Nonpolar side chains sit among amides, hydroxyls and charged groups at this site on a cyclase from Lasiodiplodia, a surface made partly of helices and partly of loops. The chemical problem is to cover the greasy parts without stripping water from polar groups that then find no partner. The binder is a 114-residue nanobody (VHH). Every structure and every effect on binding described here comes from computation, with nothing measured.

Target sequence: MNDDIININTQSSTQWDGFRHHAWAQNGGLQTRGVLVDWAGWARKQDIPINFLEGSIIPLDHVKAIISEKKIELRPGDVLFIRSGFAEFLKALSVEDQLNISQRSPPEYIGLESTKATLRWFWENQLSAVAGDTFGLETMGGSNTEYLLHQWLLAGWGMPIGELFDLEELAERCAQEGRYTFYLSSVPVKMPGGVASPPNAVAIL

Starting nanobody: QVQLVETGGGLVQPGGSLRLSCTASGFTFRNSLMTWYRQAPGKQRELVAVIWIFLNVTNYTDSVRGRFTISRDNTKNMVYLQMNSLKPEDTAVYYCNVNNSESWGQGTQVTVSS

Modelled complex:
């Protein structure tokens, strides 16, 4: 009976976007399986250089390779969490560099590949939500506007997107235990008139 | 328009502590990088500490690391600077800022002297 409870949000900055999370808040929250794709950890192990800026892309094929390597069979209702390592990257910077990054216009941060294939893959796996550790799920500052994940997931399918999750402790614990699935409990705060809510989320291993 | 109000300054002896507060309005707090700056007489304004309020990532200049702590209360749209082990060299007017905007508050005077 050695369950570990890991807070994966910052209480006031992490959020779920989309209309479905309002229903979660009214009905006792989301209680389902979470799946962690620790892309930063995997990319380093593969000697793939990580560029956190300039609109860099986490390829869908990398996400699939990680899921296969960890022997995870996705299930309908799973919530997929993608760790880019952006928070770790920021923490390693000087205060001046952090300020300089905050002033970039437009922001050009690493994120998930935003393509038709990515959208099809999400649809076919019947996920309840997808989430990341950056300001948006998909790459920011890229030139591709046809298949924006926010437009298709939120407006098209009503699949919530989670942003700004704190995945660092979870990633360490998943690696230590060799297990990248967990029990997710998220009770979003009701916010009148808003489409985004703090997730109030924990992971239980 | 962004409006910033700094409070909490005062006169303190070396080794003492102060807690500065920044009340901010005119923007959404959760999407902001908040900063503290200070300006001593005859010197340029210098960066002291930063907080990425949505990732809760903080950093400090070397001169204050380990002595100062930046924090926030997003429910009140407030940012704090806890200053411990104060030195005469910390004497300055302290300012907060959001996203390095060109809007500045009046600042709050911190004076460290015996």
């Amino acid at each position: 009976m050695n369950d570990d409870i890991i807070n994966i949000n910052t209480q006031s900055s992490t959020q779920w976007d989309g209309f479905r999370h309002h229903a979660w808040a009214q009905n006792g929250g989301l209680q389902t399986r979470g799946v962690l794709v620790d892309w930063a950890g995997w990319a380093r192990k593969q000697d793939i250089p990580i560029n956190f800026l300039e609109g860099s892309i986490i390829p869908l094929d990398h996400v699939k390779a990680i899921i296969s390597e960890k022997k995870i069979e996705l299930r309908p209702g799973d919530v997929l969490f993608i760790r880019s390592g952006f928070a770790e990257f920021l923490k390693a910077l000087s205060v001046e560099d952090q300020l300089n990054i905050s002033q970039r216009s437009p922001p050009e941060y690493i994120g998930l590949e935003s393509t038709k294939a990515t959208l099809r893959w999400f649809w076919e796996n019947q996920l309840s939500a997808v989430a990341g550790d950056t300001f948006g799920l998909e790459t920011m500052g890229g030139s591709n506007t046809e298949y924006l994940l926010h437009q298709w997931l939120l407006a098209g399918w009503g699949m919530p997107i989670g942003e700004l999750f704190d995945l660092e402790e979870l990633a360490e614990r998943c690696a230590q235990e060799g297990r990248y699935t967990f029990y997710l409990s998220s009770v979003p705060v009701k916010m009148p008139g808003g489409v985004a809510s703090p997730p109030n989320a924990v992971a239980i291993l | 328009q962004v409006q910033l109000v700094e409070t909490g300054g005062g006169l303190v002896q070396p080794g003492g502590s102060l807690r500065l507060s920044c009340t901010a309005s005119g923007f959404t707090f959760r999407n902001s990088l908040m900063t503290w700056y200070r300006q001593a007489p005859g010197k340029q304004r210098e960066l002291v500490a930063v907080i990425w309020i949505f990732l809760n990532v903080t950093n400090y200049t070397d001169s204050v690391r380990g002595r100062f702590t930046i924090s926030r209360d997003n429910t009140k749209n407030m940012v704090y600077l806890q200053m411990n082990s104060l030195k005469p060299e910390d004497t300055a007017v302290y300012y907060c800022n959001v996203n390095n905007s060109e809007s500045w508050g009046q600042g709050t005077q911190v004076t460290v002297s015996s």

Residues are numbered sequentially along each chain, not by an antibody scheme. All replacements are in the nanobody, and each design is made from, and compared with, the best one so far, called the parent.

## Design 1: p.Asn59Met

With p.Asn59Met in CDR2, the nanobody is predicted to bind far worse. Its original Asn59 hydrogen-bonds to the backbone of target Leu93 and rests against target Val95. The variant cannot be placed reliably, so its contacts are unknown, but losing the amide that makes this bond is a plausible cause.

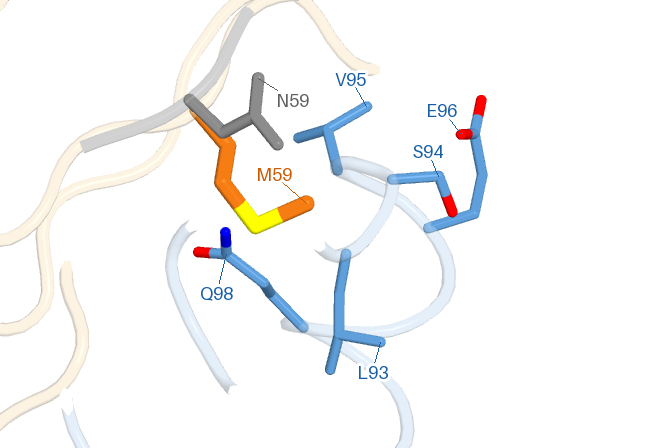
Close-up of p.Asn59Met laid onto the parent's pose, with the old side chain gray, the new one orange and target residues, including Leu93 and Val95, blue. These views use one predicted model apiece and draw its polar contacts as dashes; the description keeps to bonds found in a majority of the models.

## Design 2: p.Val57Arg

The calculation strongly disfavors p.Val57Arg, also in CDR2. The parent's valine lies against Leu90 and Lys91 on a target helix, while the variant has no dependable binding geometry. A long, positive side chain probably fits poorly beside a leucine and a lysine of like charge.

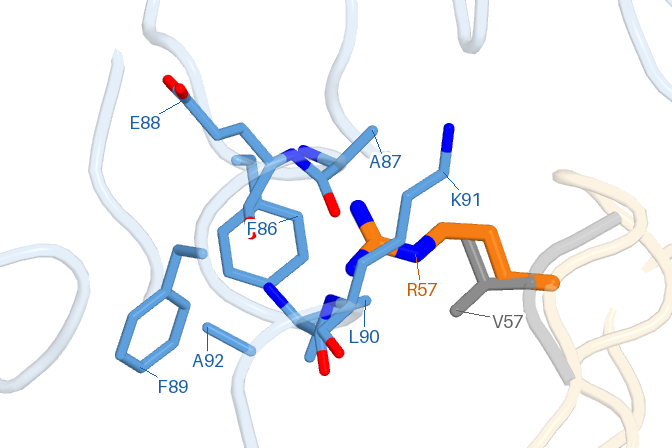
The p.Val57Arg variant laid onto the parent's pose, near target Ala87, Leu90 and Lys91.

## Design 3: p.Val57Ile

The replacement p.Val57Ile is predicted to bind better, and this design becomes the parent. Isoleucine touches target Leu90 and Lys91 as valine does, keeping the beta branch and adding a carbon that may fill the space more fully. Nearby contacts shift: binder Phe54 gains target Phe86 and Leu90, while binder Leu55 gives up target Phe86 and Leu164.

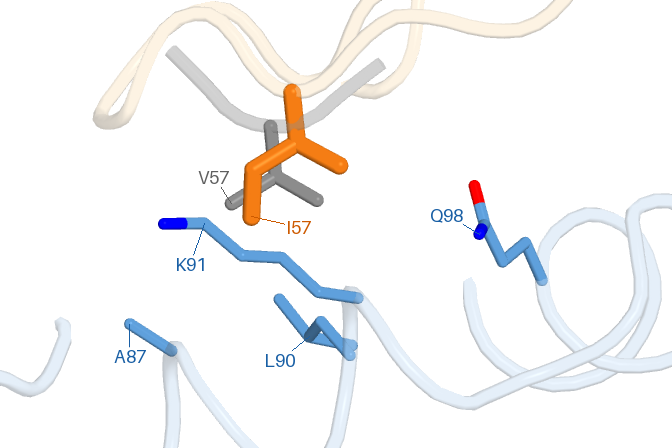
Close-up of p.Val57Ile with target Ala87, Leu90, Lys91 and Gln98.

## Design 4: p.Asn99Phe

In CDR3, p.Asn99Phe is heavily disfavored by the calculation. The parent's asparagine sits against target Ser102, and no trustworthy complex emerges with phenylalanine. A rigid, nonpolar ring may be hard to accommodate beside that small polar residue.

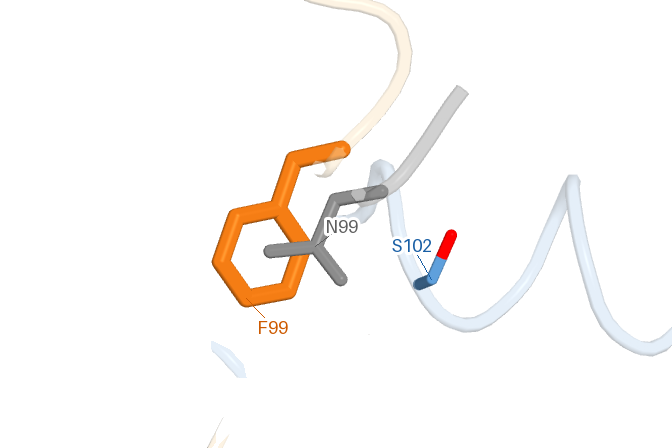
Close-up of p.Asn99Phe with target Ser102.

## Design 5: p.Ile53Val and p.Leu55Trp

Combining p.Ile53Val and p.Leu55Trp in CDR2 gives a design predicted to bind much worse. The backbone of binder Ile53 hydrogen-bonds to target Ser13, which the valine only grazes. Binder Leu55 touches target Thr10, Ala87 and Asp166, whereas tryptophan covers target Phe86, Ala87 and Leu90 and bonds to the backbone of Asp133. Binder Arg30 also loses its hold on target Gln15. The large ring may win its contacts by displacing the loop, though the two replacements cannot be separated.

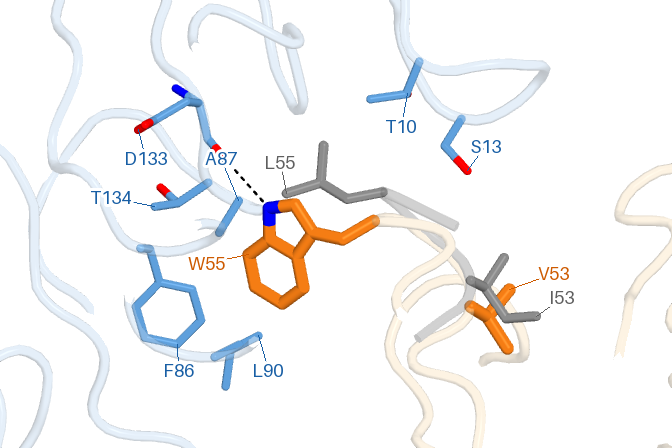
The replacements p.Leu55Trp and p.Ile53Val among target residues including Ser13, Phe86, Leu90 and Asp133.

## Design 6: p.Asn31Leu

Predicted binding is essentially unchanged by p.Asn31Leu in CDR1, so the parent stays. Both side chains lean on target Phe135. Elsewhere, binder Trp52 picks up target Ile101 and binder Leu55 leaves target Thr10. Simply making position 31 greasier appears to bring no advantage.

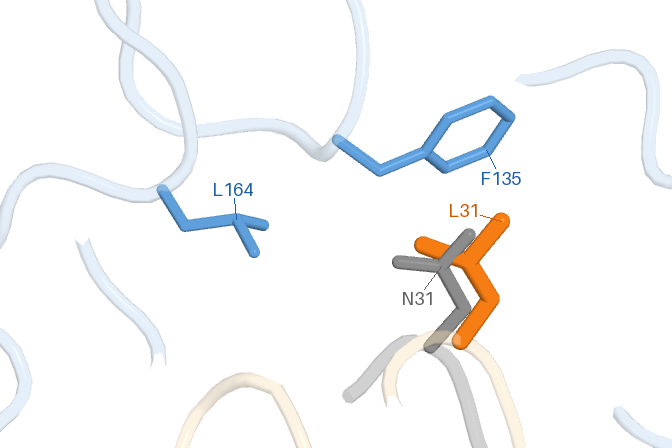
Close-up of p.Asn31Leu beside target Phe135 and Leu164.

## Design 7: p.Trp52Tyr

Exchanging one aromatic for another in CDR2, p.Trp52Tyr is predicted to bind far worse. The parent's tryptophan spans target Leu90, Gln98 and Ser102 and hydrogen-bonds to Gln98. The tyrosine variant finds no convincing placement. Its smaller ring, with a differently positioned donor, probably cannot supply both the coverage and the bond.

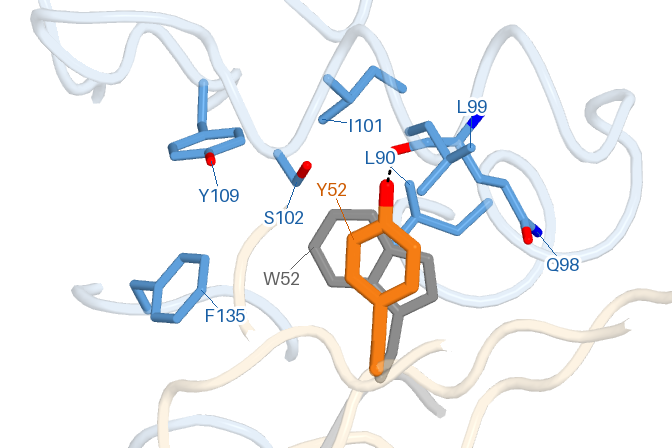
Close-up of p.Trp52Tyr with target residues including Leu90, Gln98, Ser102 and Phe135.

## Design 8: p.Leu33Ile

The CDR1 replacement p.Leu33Ile is strongly disfavored. Leucine reaches Gln98, Leu99 and Ser102 on a target helix, but isoleucine keeps only Ser102. The salt bridge from binder Arg30 to target Glu163 also disappears. Since the two side chains are isomers, shape is the likely issue: branching next to the backbone leaves less bulk at the tip to meet the helix.

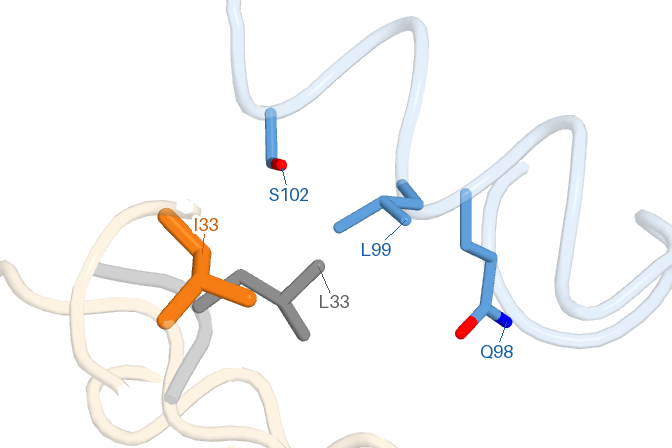
Close-up of p.Leu33Ile with target Gln98, Leu99 and Ser102.

## Design 9: p.Asn31Arg and p.Asn99Gln

The calculation favors p.Asn31Arg in CDR1 together with p.Asn99Gln in CDR3, and both are carried forward. Binder Arg31 keeps the contact with target Phe135, adds a hydrogen bond to its backbone and forms a salt bridge with target Glu163. Binder Arg30 loses its own bridge to that glutamate, so the charge pair changes hands. Binder Gln99 touches target Ser102 just as asparagine does. The new polar contacts make the arginine an attractive explanation, but neither replacement is tested alone.

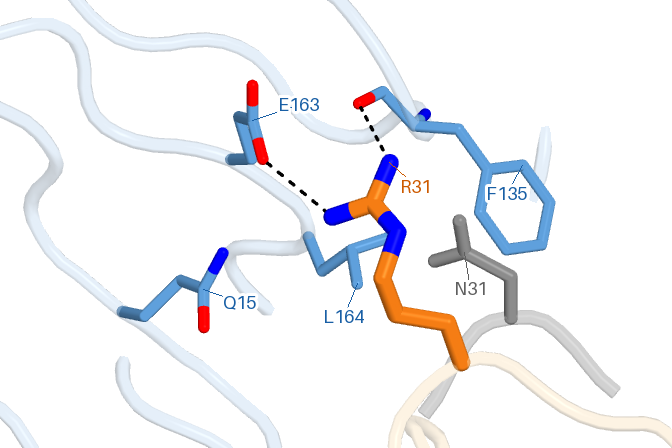
Close-up of p.Asn31Arg with target Gln15, Phe135, Glu163 and Leu164.

## Design 10: p.Phe54Ala

A design carrying p.Phe54Ala in CDR2 is predicted to bind better and takes over as parent. Phenylalanine contacts target Leu90, Phe135 and Leu164, with backbone hydrogen bonds to target Thr10 and Ser13. Alanine retains only Leu164, so the local contacts do not explain the gain.

Elsewhere, framework Arg72 of the binder now hydrogen-bonds to target Thr10, and binder Arg30 and Asn59 gain target Gln15 and Gln98, respectively. Removing the ring may let the rest of the nanobody settle more comfortably.

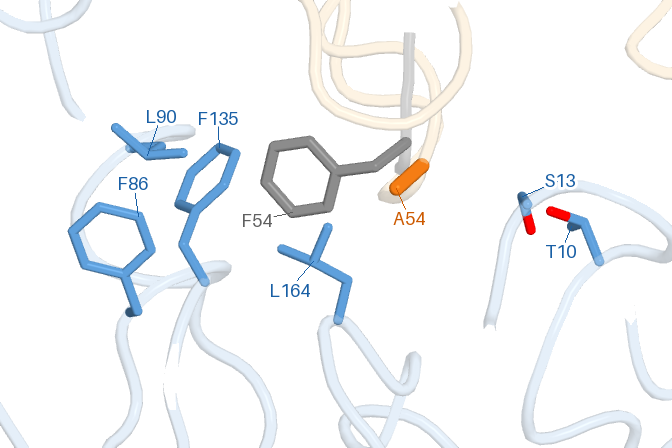
Close-up of p.Phe54Ala with target residues including Thr10, Leu90, Phe135 and Leu164.

## Design 11: p.Leu33Gly and p.Leu55Met

Together, p.Leu33Gly in CDR1 and p.Leu55Met in CDR2 are sharply disfavored. Binder Leu33 lies against target Gln98 and Ser102, while glycine scarcely reaches Ser102. Methionine at binder position 55 keeps target Ala87 and trades Leu164 for Phe86, Leu90 and Phe135. The binder also loses the Arg31 salt bridge and the hydrogen bonds from Trp52 and Arg72. A gap at position 33, a shift around position 55, or both could be responsible.

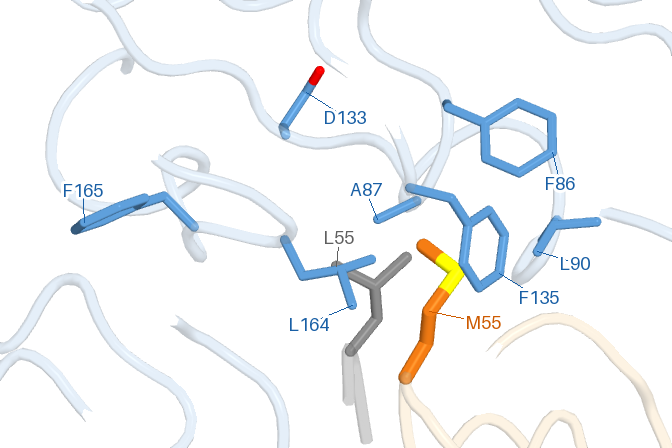
Close-up of p.Leu55Met with target residues including Phe86, Ala87, Leu90, Phe135 and Leu164.

## Design 12: p.Arg31Tyr and p.Ile57Phe

With p.Arg31Tyr in CDR1 and p.Ile57Phe in CDR2, the nanobody is predicted to bind much worse. Tyrosine still meets target Phe135 but lacks arginine's bond to that backbone and its salt bridge to target Glu163. Phenylalanine keeps target Leu90 and Lys91 but loses Ala87, which isoleucine reaches in this parent. New hydrogen bonds to target Ser13 evidently do not compensate. Lost charge and added bulk may each contribute.

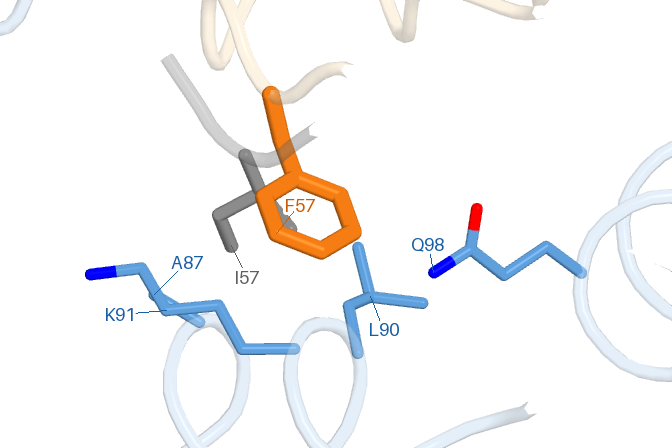
Close-up of p.Ile57Phe beside target Ala87, Leu90, Lys91 and Gln98.

## Design 13: p.Leu33Tyr

The calculation disfavors p.Leu33Tyr by a wide margin. Tyrosine keeps leucine's contacts with target Gln98 and Ser102, and also touches target Leu99 and bonds to its backbone. However, binder Val50 and Trp52 both lose target Gln98, including the tryptophan's hydrogen bond. The larger ring seems to gain its contacts at its neighbors' expense.

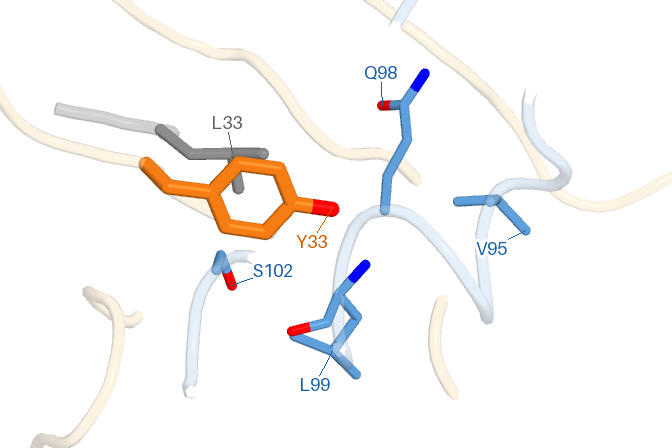
Close-up of p.Leu33Tyr with target Val95, Gln98, Leu99 and Ser102.

## Design 14: p.Leu55Arg

Introducing p.Leu55Arg yields a nanobody predicted to bind far worse. The parent's leucine sits against target Ala87 and Leu164, and the variant's position on the target is left uncertain. Both partners are nonpolar, so the cost of partly burying a charge is a reasonable explanation.

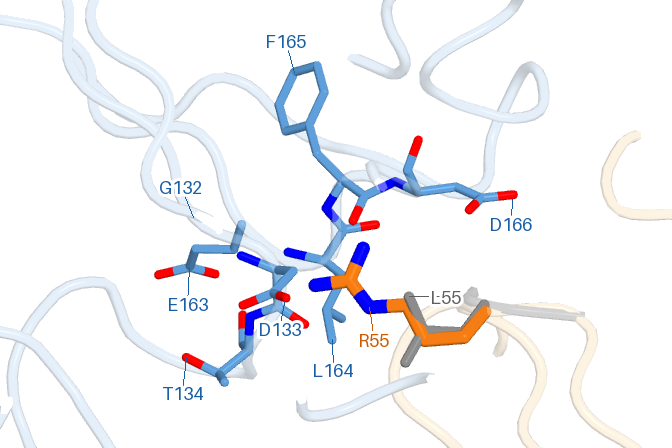
The p.Leu55Arg variant laid onto the parent's pose, near target Asp133, Glu163, Leu164 and Asp166.

## Design 15: p.Thr58Asp

The calculation is about neutral toward p.Thr58Asp in CDR2, and the replacement is not kept. Neither threonine nor aspartate makes a lasting contact with the target, which probably explains why a new charge is tolerated between two interface residues.

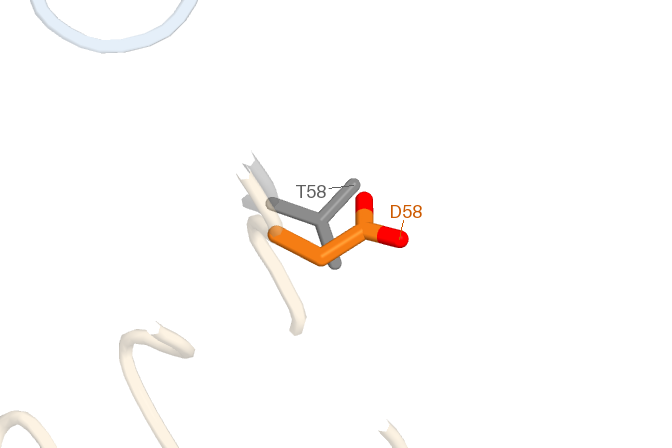
Close-up of p.Thr58Asp, with no target residue near enough to be drawn.

## Design 16: p.Trp52Phe and p.Ala54Phe

Pairing p.Trp52Phe with the reversion p.Ala54Phe is strongly disfavored. At binder position 52, phenylalanine keeps target Leu90 and Gln98 but loses Ser102, Phe135 and the hydrogen bond to Gln98. At position 54, the restored ring adds target Leu90 and Phe135 to Leu164, and its backbone bonds to target Thr10. The result agrees with the earlier preferences for tryptophan and alanine, although each replacement's share is unknown.

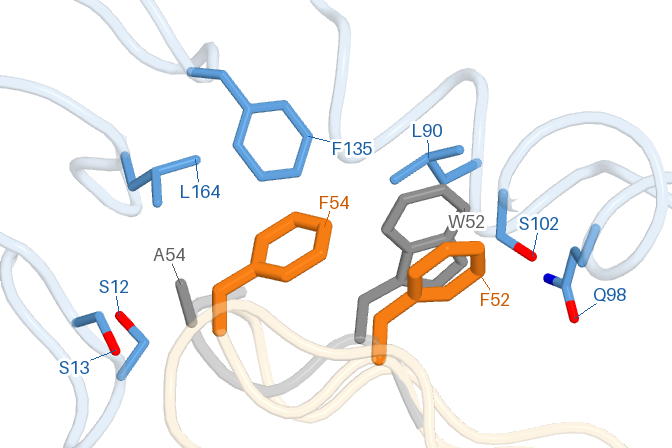
The replacements p.Ala54Phe and p.Trp52Phe among target residues including Leu90, Gln98, Phe135 and Leu164.

## Design 17: p.Leu55Ile and p.Ile57Val

The combination of p.Leu55Ile and p.Ile57Val is predicted to bind worse. Both positions keep their target partners: Ala87 and Leu164 for the first, and Ala87, Leu90 and Lys91 for the second. Binder Asn59 loses target Gln98, and binder Arg72 its bond to target Thr10. Undoing the earlier gain at position 57 could account for the decline, so the effect of isoleucine at 55 remains open.

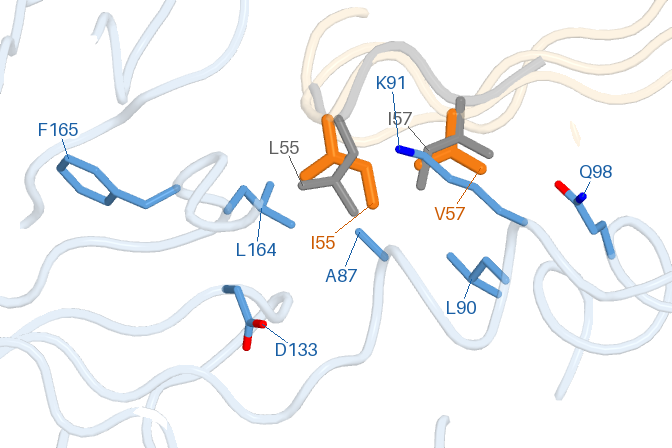
The replacements p.Leu55Ile and p.Ile57Val among target residues including Ala87, Leu90, Lys91 and Leu164.

## Design 18: p.Ile57Leu

On its own, p.Ile57Leu is disfavored by the calculation. Leucine holds target Leu90 and Lys91 but misses Ala87, and binder Val50 and Asn59 lose touch with target Gln98. With size unchanged, isoleucine's branching appears to suit this helix better.

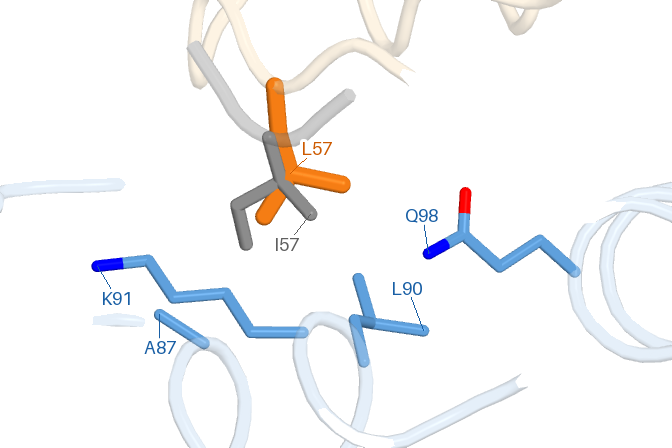
Close-up of p.Ile57Leu with target Ala87, Leu90, Lys91 and Gln98.

## The resulting nanobody

Design 10 is the best overall and is predicted to bind far better than the start, with a confidently modelled interface. It carries p.Asn31Arg, p.Phe54Ala, p.Val57Ile and p.Asn99Gln.

Final sequence: QVQLVETGGGLVQPGGSLRLSCTASGFTFRRSLMTWYRQAPGKQRELVAVIWIALNITNYTDSVRGRFTISRDNTKNMVYLQMNSLKPEDTAVYYCNVQNSESWGQGTQVTVSS

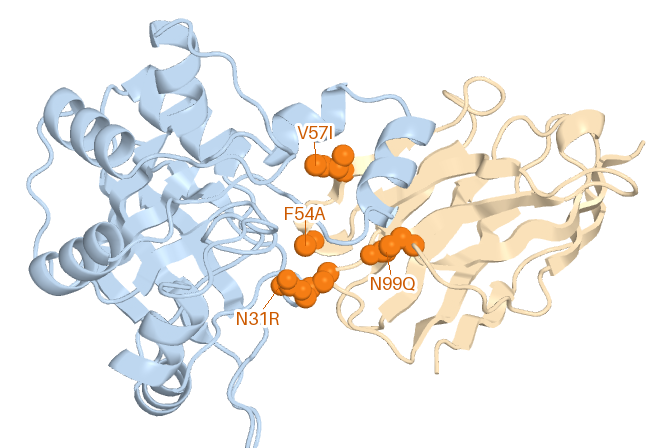
The whole final complex, with the target pale blue, the binder pale orange and the side chains that differ from the start as orange spheres.

## What this target wants

Against the target's helices, the predictions favor closely fitted nonpolar side chains, mostly from CDR2. Binder Trp52 supplies a broad ring and a hydrogen bond to target Gln98. Leucine is preferred at binder position 33 and isoleucine at 57, where even their isomers fare worse, and no design that changes Leu55 improves on its parent. Binder Leu47 and Val50 cover target Val95 but are never varied.

Among the polar positions, the predictions favor keeping binder Asn59 for its bond to the backbone of target Leu93. They also favor binder Arg31 and Gln99 as a pair, the first engaging target Phe135 and Glu163 and the second resting on target Ser102. Binder position 58 appears to have some freedom.

The calculations argue against arginine at binder positions 55 and 57, a smaller ring at 52, methionine at 59, and aromatic bulk at 33, 54 or 99. Extra contacts at one residue are a poor guide here: small Ala54 is favored and large Tyr33 disfavored, apparently because of what each allows the rest of the binder to do.